Q: What is the target?

A: It is an archaeal protein containing an ArnR1-like winged helix-turn-helix domain, and the sequence here may be just one domain of it. The binder is an 87-residue minibinder. All structures and outcomes described here are model predictions, not laboratory measurements.

Q: The starting sequences are these.

Target: MFKKRRIKKDYDAALAEGETGDAEKILKENPWLQDYIEEDDDAEIGFKQICGAIGIMEDELHGPVPIDEVLYCLEMDFSNKMPASELESLLISLEAKNYIKNEAGGYTLTIEGGRICDNYLNKISRELHQELELDSI

Starting binder: RRVRYPRYTDEEKVEIAKKIAEKIDKKGLEKAVEAVKLMSEGKFEEARKILEGEEDLWEVLRFAYRTGEVDFDALYEIFKARVEEAR

Predicted starting complex, target first:
Amino acid sequence: MFKKRRIKKDYDAALAEGETGDAEKILKENPWLQDYIEEDDDAEIGFKQICGAIGIMEDELHGPVPIDEVLYCLEMDFSNKMPASELESLLISLEAKNYIKNEAGGYTLTIEGGRICDNYLNKISRELHQELELDSI
Amino acid sequence: RRVRYPRYTDEEKVEIAKKIAEKIDKKGLEKAVEAVKLMSEGKFEEARKILEGEEDLWEVLRFAYRTGEVDFDALYEIFKARVEEAR
Repeated sequence: MFKKRRIKKDYDAALAEGETGDAEKILKENPWLQDYIEEDDDAEIGFKQICGAIGIMEDELHGPVPIDEVLYCLEMDFSNKMPASELESLLISLEAKNYIKNEAGGYTLTIEGGRICDNYLNKISRELHQELELDSI
Repeated sequence: RRVRYPRYTDEEKVEIAKKIAEKIDKKGLEKAVEAVKLMSEGKFEEARKILEGEEDLWEVLRFAYRTGEVDFDALYEIFKARVEEAR
């Protein structure tokens, strides 16, 4: 059930943990992954998910996103349950990088943070469409 | 900034629902039926709890819901029919 999606997650996790031997074994057993292991690593996966979460919730709330809504979206949409203290630390880093702004009522994306958000969400969408073997619809 | 694909027709959203159903094995099918029903009612926390241990299925369904790419009524009926066929 959703085998390619699971295999891709295992590959990404192995890379994130520095388990290059495990990652190489996964790649050897699944050559199709070669088409999906593209280059970009400008931000860690956690930063990309936080930008994605803020973007999603910004659209839903029609305004700045409180930290509790970011935590909720990370858990519900990305299966990333992190402590609030960890998220606060990452938000400080993202703000320092000018990917987000802290405004009255919560966080918003800058233009650059918005690019990270859109790239990440579009990547997830492409991976789903390929898993489902959708033709050009 | 959530991903949007407004160009899918109603018929294409049904076809995508069929594609999702093809990927689900019998083992998770009854949970999938209940979760899709709960999601269509906006009961996402309950649906996630039903799919505890089926994280990939949850993530796929949640993203499909967010984007509007899938006809969830069709998905429910397809899953329900498959459960009844398995009996």

Where is the site?

A: It is mostly helical, mixing greasy and charged side chains. It takes in the target's N-terminus, the stretches around Ile56 and Met76, and the C-terminal helix and tail out to Ile137. The starting design is the current lead until a trial improves on it.

Q: What does leucine in place of Glu15, in the binder's first helix, do?

A: Computed binding stays about level. Glutamate has no steady contact, while leucine rests against the target's Ile137. That hydrophobic pairing brings no clear gain, and the change is not kept.

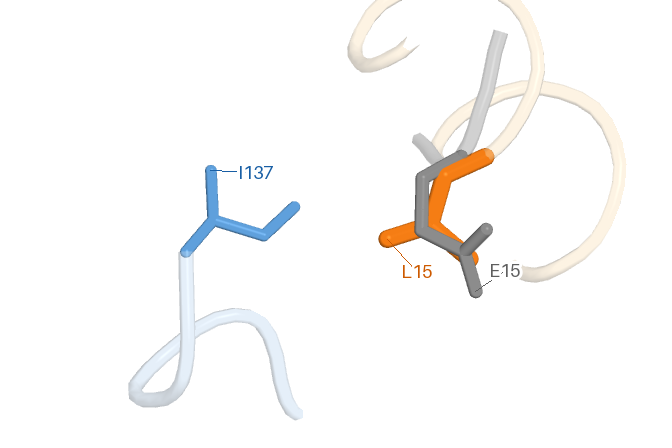
Leucine in place of Glu15 beside the target's Ile137, with the old side chain gray, the new one orange and target residues blue. Here and below, any dashes link polar atoms that lie close in one sampled model; some don't hold up in repeat predictions, and the text doesn't count them.

Q: And aspartate in place of Glu12, in the same helix?

A: The prediction hardly moves. The shorter side chain keeps the charge but loses glutamate's contact with the target's Ile137, which appears dispensable. The current lead stays.

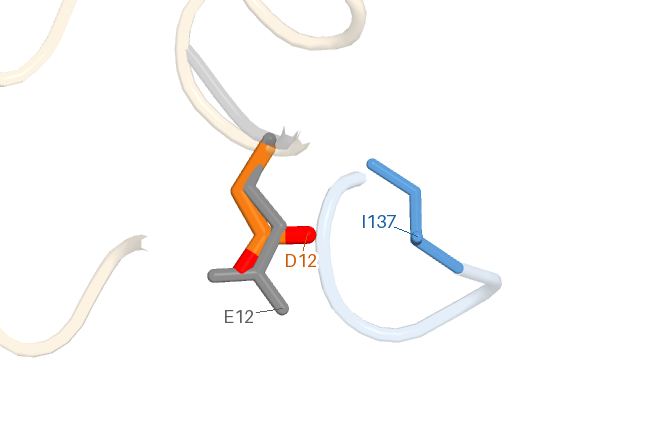
Aspartate in place of Glu12, with the target's Ile137.

Q: What about leucine in place of Ala86, in the binder's fifth helix?

A: It is computed to be neutral and is set aside. Neither residue has a steady contact, so the added bulk has nothing on the target to grip.

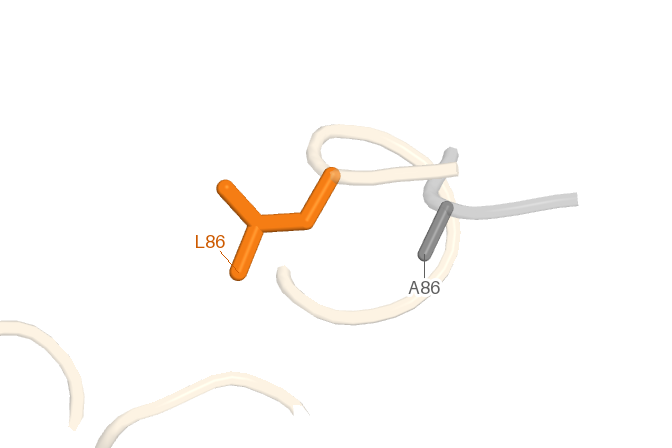
Leucine in place of Ala86, with no target residue near enough to draw.

Q: How does leucine in place of Ile16, in the first helix, fare?

A: Computed binding goes down. Both isomers touch the target's Leu134, but the binder's Glu12 leaves the target's Ile137, and its Glu69 loses a hydrogen bond to the target's His129. The different branching may shift how this helix meets the target's tail. Isoleucine stays.

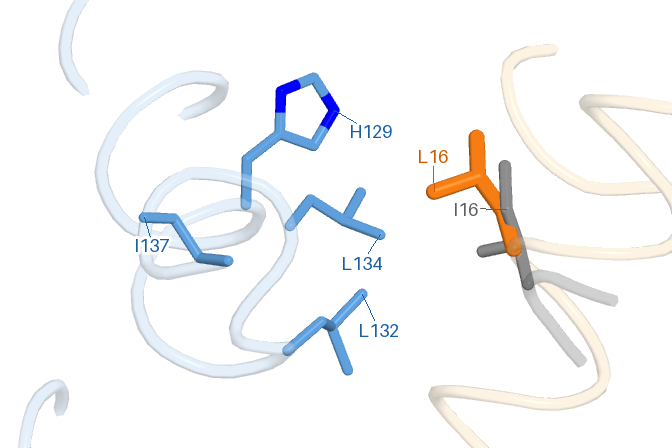
Leucine in place of Ile16, with the target's His129, Leu132, Leu134 and Ile137.

Q: What happens with tyrosine in place of Arg48, in the binder's third helix?

A: It is predicted to diminish binding sharply. Arginine lies against the target's Met76, whereas the tyrosine variant has no reliable placement on the target. A rigid ring may not fit where a flexible chain does. Arginine stays.

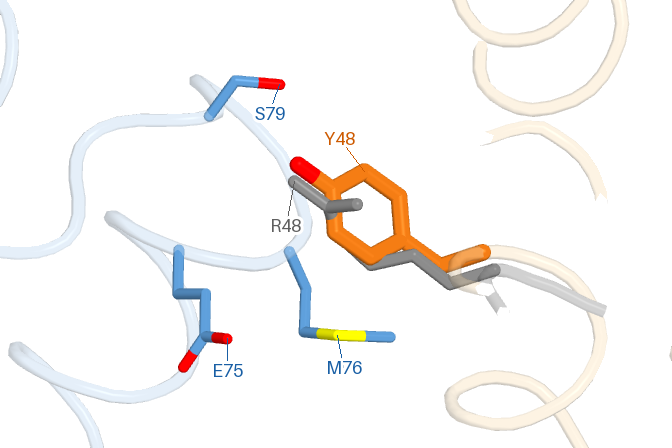
Tyrosine in place of Arg48, overlaid on the earlier pose, with the target's Glu75, Met76 and Ser79.

Q: What about isoleucine in place of Arg1 and serine in place of Tyr8, in the binder's opening loop, together with histidine in place of Phe44 and alanine in place of Glu45, in its third helix?

A: The set is computed to be unfavorable and is dropped. Arg1's salt bridge to the target's Asp118 gives way to a graze of its Asp59. Serine lacks Tyr8's contacts with the target's His129 and Ile137, and histidine lacks Phe44's faint touch on its Met76. Alanine only brushes that methionine, losing Glu45's hydrogen bond and packing with the target's Tyr72. No single change can be assigned the blame.

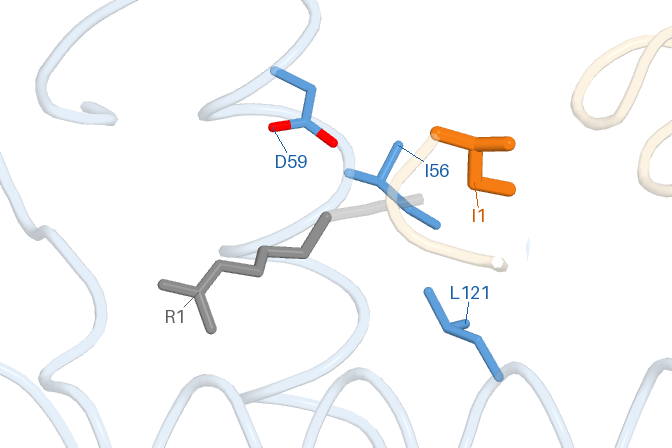
Isoleucine in place of Arg1, the old binder overlaid on the new pose, with the target's Ile56, Asp59 and Leu121.

Q: And phenylalanine in place of Leu57, in the binder's fourth helix?

A: Here computed binding goes down, so leucine stays. Either side chain meets the target's Phe2, but the binder's neighboring Asp56 loses touch with it, and the binder's Tyr8 leaves the target's Ile137. The larger ring may crowd this spot, and new salt bridges from the binder's Arg4 do not compensate.

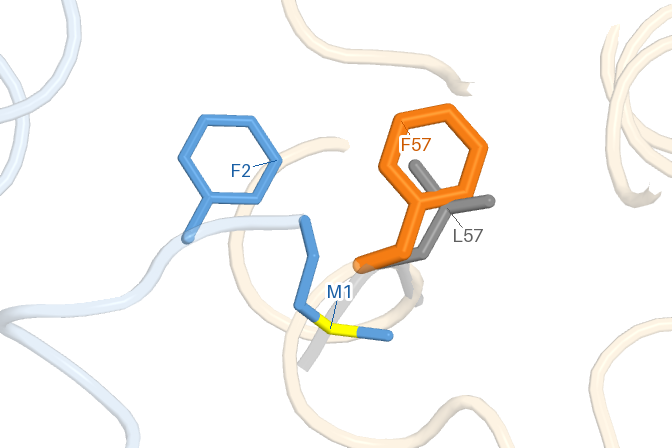
Phenylalanine in place of Leu57, with the target's Met1 and Phe2.

Q: What does asparagine in place of Val3, in the opening loop, do?

A: It leaves predicted binding much the same and is not adopted. Valine's contact with the target's Leu121 disappears, while the binder's Arg2 and Arg4 form salt bridges to the target's Glu58 and Asp59, respectively. The loop seems able to trade one hold for another.

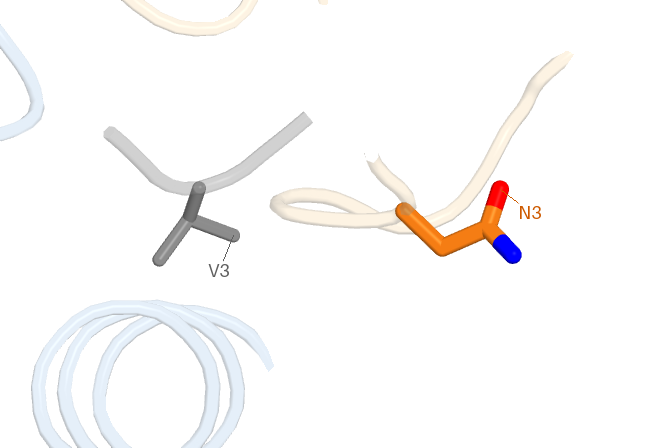
Asparagine in place of Val3, the old binder overlaid on the new pose, with no target residue in range.

Q: And glutamine in place of Arg7, further along that loop?

A: There is no clear change in computed binding. Neither residue holds the target steadily, so the positive charge appears unnecessary. The current lead stands.

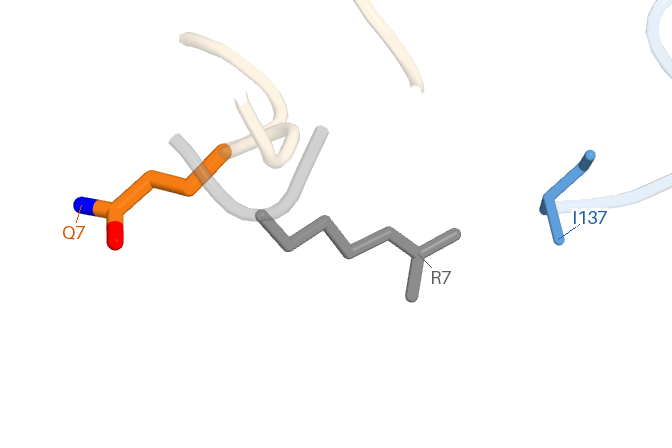
Glutamine in place of Arg7, with the target's Ile137.

Q: How about leucine in place of Lys23, in the first helix?

A: Computed binding goes down steeply. Lysine lies along the target's Phe2 and Leu132 and hydrogen-bonds to the backbone of its Glu131, linking the two ends of the target chain. Leucine reaches only the target's Met1 and Phe2. The position probably needs both a long carbon chain and a polar tip, so lysine stays.

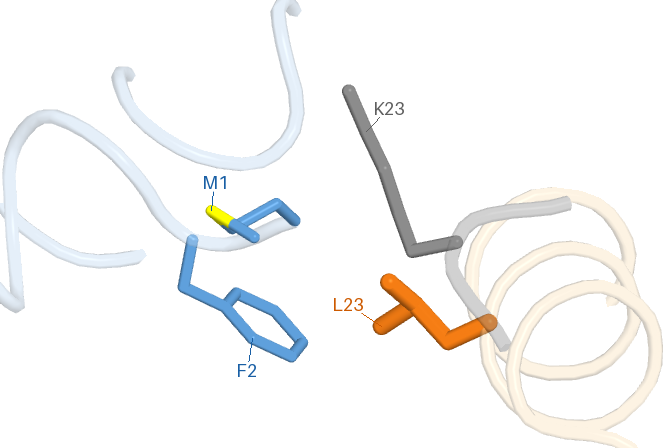
Leucine in place of Lys23, the old binder overlaid on the new pose, with the target's Met1 and Phe2.

Q: What comes of leucine in place of Val60, in the fourth helix?

A: It is predicted to diminish binding. Valine nestles among the target's Phe2, Arg5 and Leu128, while leucine touches its Phe2 and Leu132. The binder's Ile24 and Leu57 come away from the target's N-terminus, and its Asp56 loses a salt bridge to the target's Arg6. The extra bulk may wedge the surfaces apart. Valine stays.

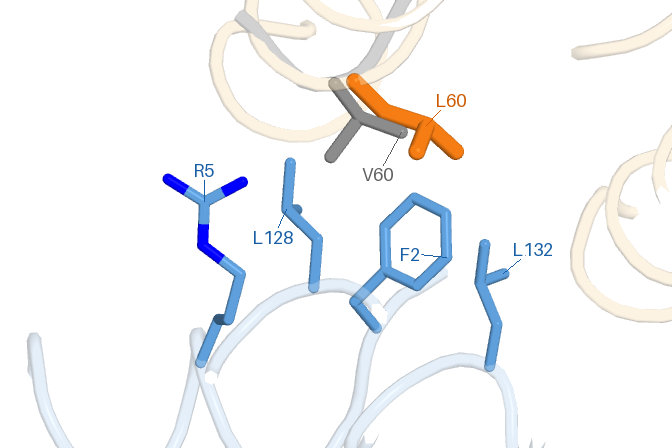
Leucine in place of Val60, with the target's Phe2, Arg5, Leu128 and Leu132.

Q: And serine in place of Trp58, in that helix?

A: This is computed to be strongly unfavorable, and it is dropped. Tryptophan covers the target's Met76 and hydrogen-bonds to its backbone; with serine, no dependable arrangement of the complex emerges. Serine is presumably too small to do either job.

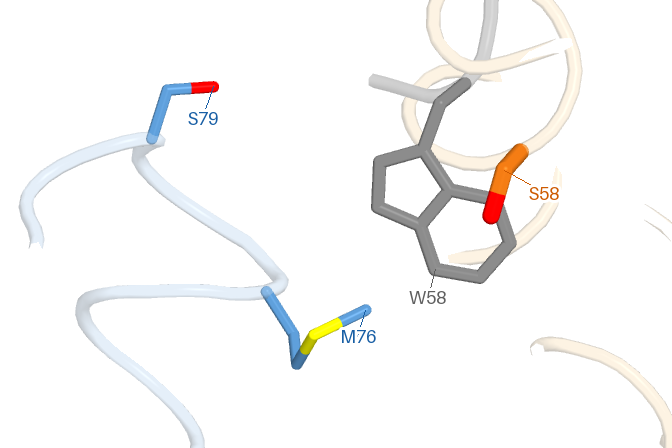
Serine in place of Trp58, with the target's Met76 and Ser79.

Q: What about tryptophan in place of Val60?

A: Computed binding goes down a long way. Valine's snug seat among the target's Phe2, Arg5 and Leu128 gives way to an uncertain docking. Taken with the leucine trial, this suggests a pocket with little spare room. Valine stays.

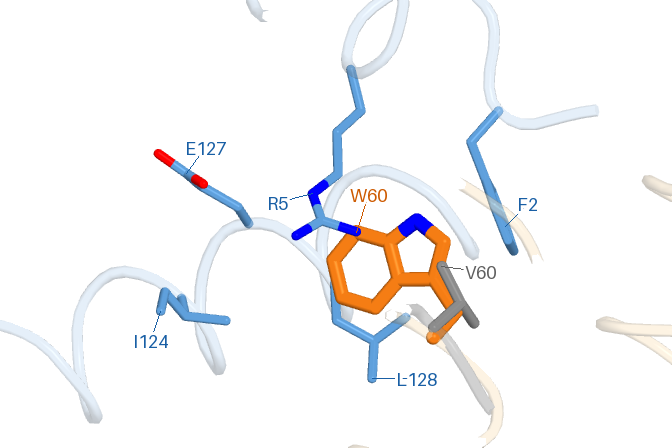
Tryptophan in place of Val60, with the target's Phe2, Arg5, Ile124, Glu127 and Leu128.

Q: What does valine in place of Ile24, in the loop after the first helix, do?

A: It is predicted to boost binding, and this design becomes the current lead. Both residues touch the target's Met1, and the binder's Lys19 gains a hydrogen bond to the target's Ser136. A smaller side chain may let the surfaces settle together, though the contacts don't establish why.

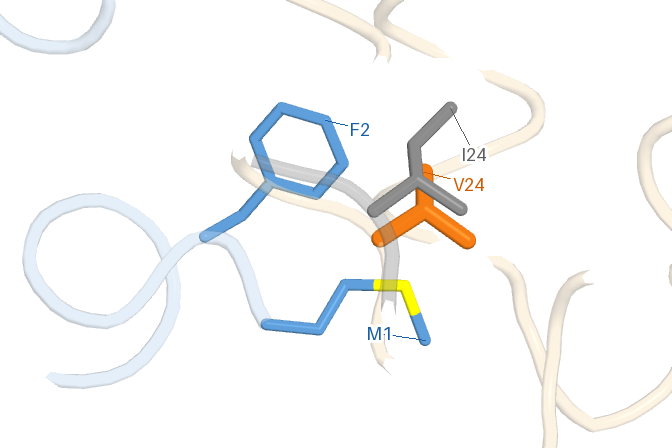
Valine in place of Ile24, with the target's Met1 and Phe2.

Q: And methionine in place of Glu69, in the loop after the fourth helix?

A: Computed binding goes up, so the change joins Val24 in the current lead. Glutamate hydrogen-bonds to the target's His129; methionine instead lies against its Leu128, a natural partner for a flexible, nonpolar chain. The binder's Tyr8 takes over the bond to that histidine, and its Ile16 reaches the target's Ile137, although its Lys19 lets go of the target's Ser136 and Ile137. The gain may come from adding hydrophobic contact while the histidine keeps a partner.

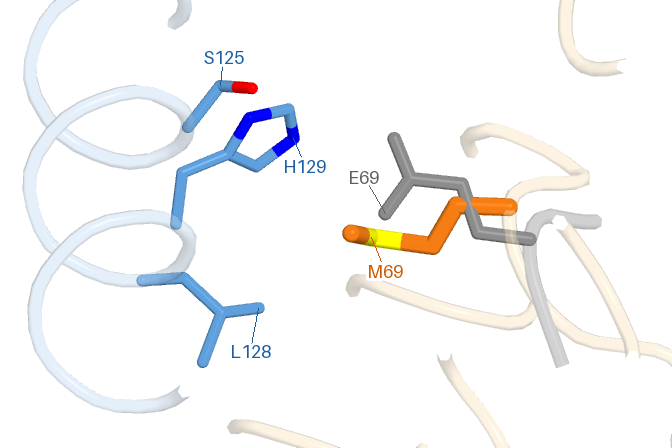
Methionine in place of Glu69, with the target's Ser125, Leu128 and His129.

Q: How does leucine in place of Lys19, in the first helix, fare?

A: The change is computed to be unfavorable and is not kept. Both residues touch the target's Leu132 and Leu134, but the binder's Tyr8 and Ile16 lose the target's Ile137, and its Val60 loses the target's Arg5. Lysine's chain already supplies greasy contact, and leucine may unsettle the surrounding fit.

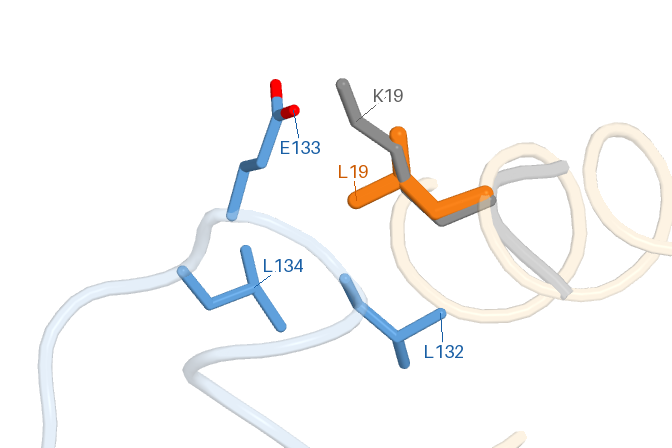
Leucine in place of Lys19, with the target's Leu132, Glu133 and Leu134.

Q: What about lysine in place of Pro6 and serine in place of Arg7, in the opening loop, with aspartate in place of Glu12 in the first helix and isoleucine in place of Arg62 in the fourth?

A: Together they are predicted to boost binding, and all are carried forward. Where proline has no steady contact, lysine lies against the target's His129 and Ile137 and hydrogen-bonds to the latter's backbone. Position 7 still has no partner, and position 12 still touches that isoleucine. Ile62 keeps contact with the target's Asp77 but gives up arginine's salt bridge. A firmer hold on the tail is a plausible explanation, but the trial cannot single out one change, and aspartate alone is neutral in the starting design.

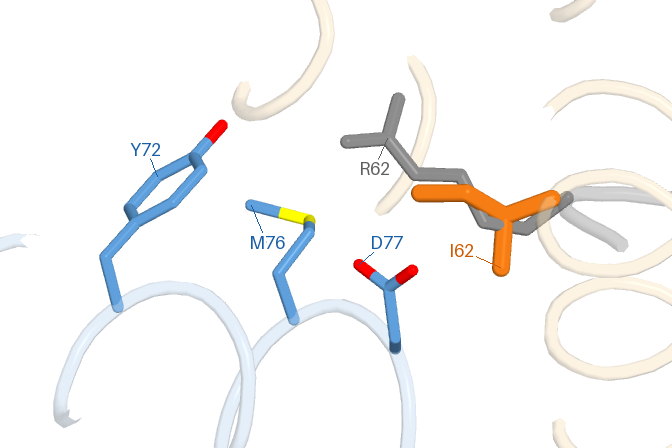
Isoleucine in place of Arg62, with the target's Tyr72, Met76 and Asp77.

Q: Which design comes out best overall?

A: The one carrying Lys6, Ser7, Asp12, Val24, Ile62 and Met69. Its computed binding is far above that of the start, and its interface is predicted with confidence.

Final binder: RRVRYKSYTDEDKVEIAKKIAEKVDKKGLEKAVEAVKLMSEGKFEEARKILEGEEDLWEVLIFAYRTGMVDFDALYEIFKARVEEAR

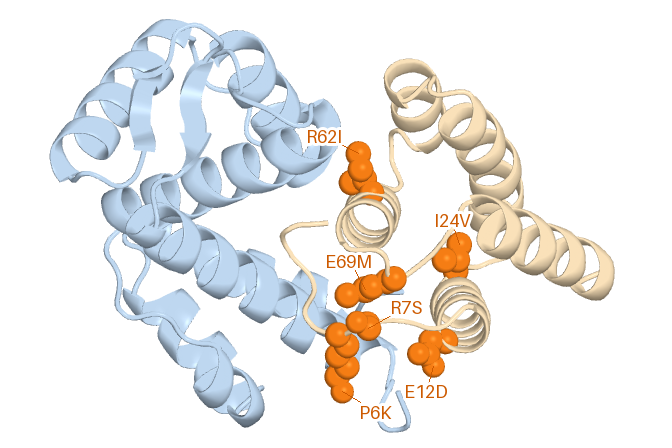
The whole final complex, target pale blue and binder pale orange, with side chains that differ from the start as orange spheres.

Q: So what does this target want from a binder?

A: The predictions favor keeping the fourth helix's central fit: compact Val60 and aliphatic Leu57 against the target's Phe2, and large, hydrogen-bonding Trp58 on its Met76, with flexible Arg48 alongside. Charges are complementary around that core, though untested by direct changes: the binder's Asp56 and Glu59 face the target's Arg5 and Lys9, and its Arg66 faces the target's Glu60 and Asp77.

Along the target's C-terminal helix and tail, the predictions favor branched Ile16, long, polar-tipped Lys19 and Lys23, and nonpolar Met69, with Tyr8 and Lys6 contacting the target's His129 and Ile137. Near the target's N-terminus, they prefer valine to isoleucine at binder position 24. They argue against extra bulk at 57 or 60, tyrosine at 48, shrinking Trp58, and trading Ile16, Lys19 or Lys23 for leucine merely because the nearby surface is greasy.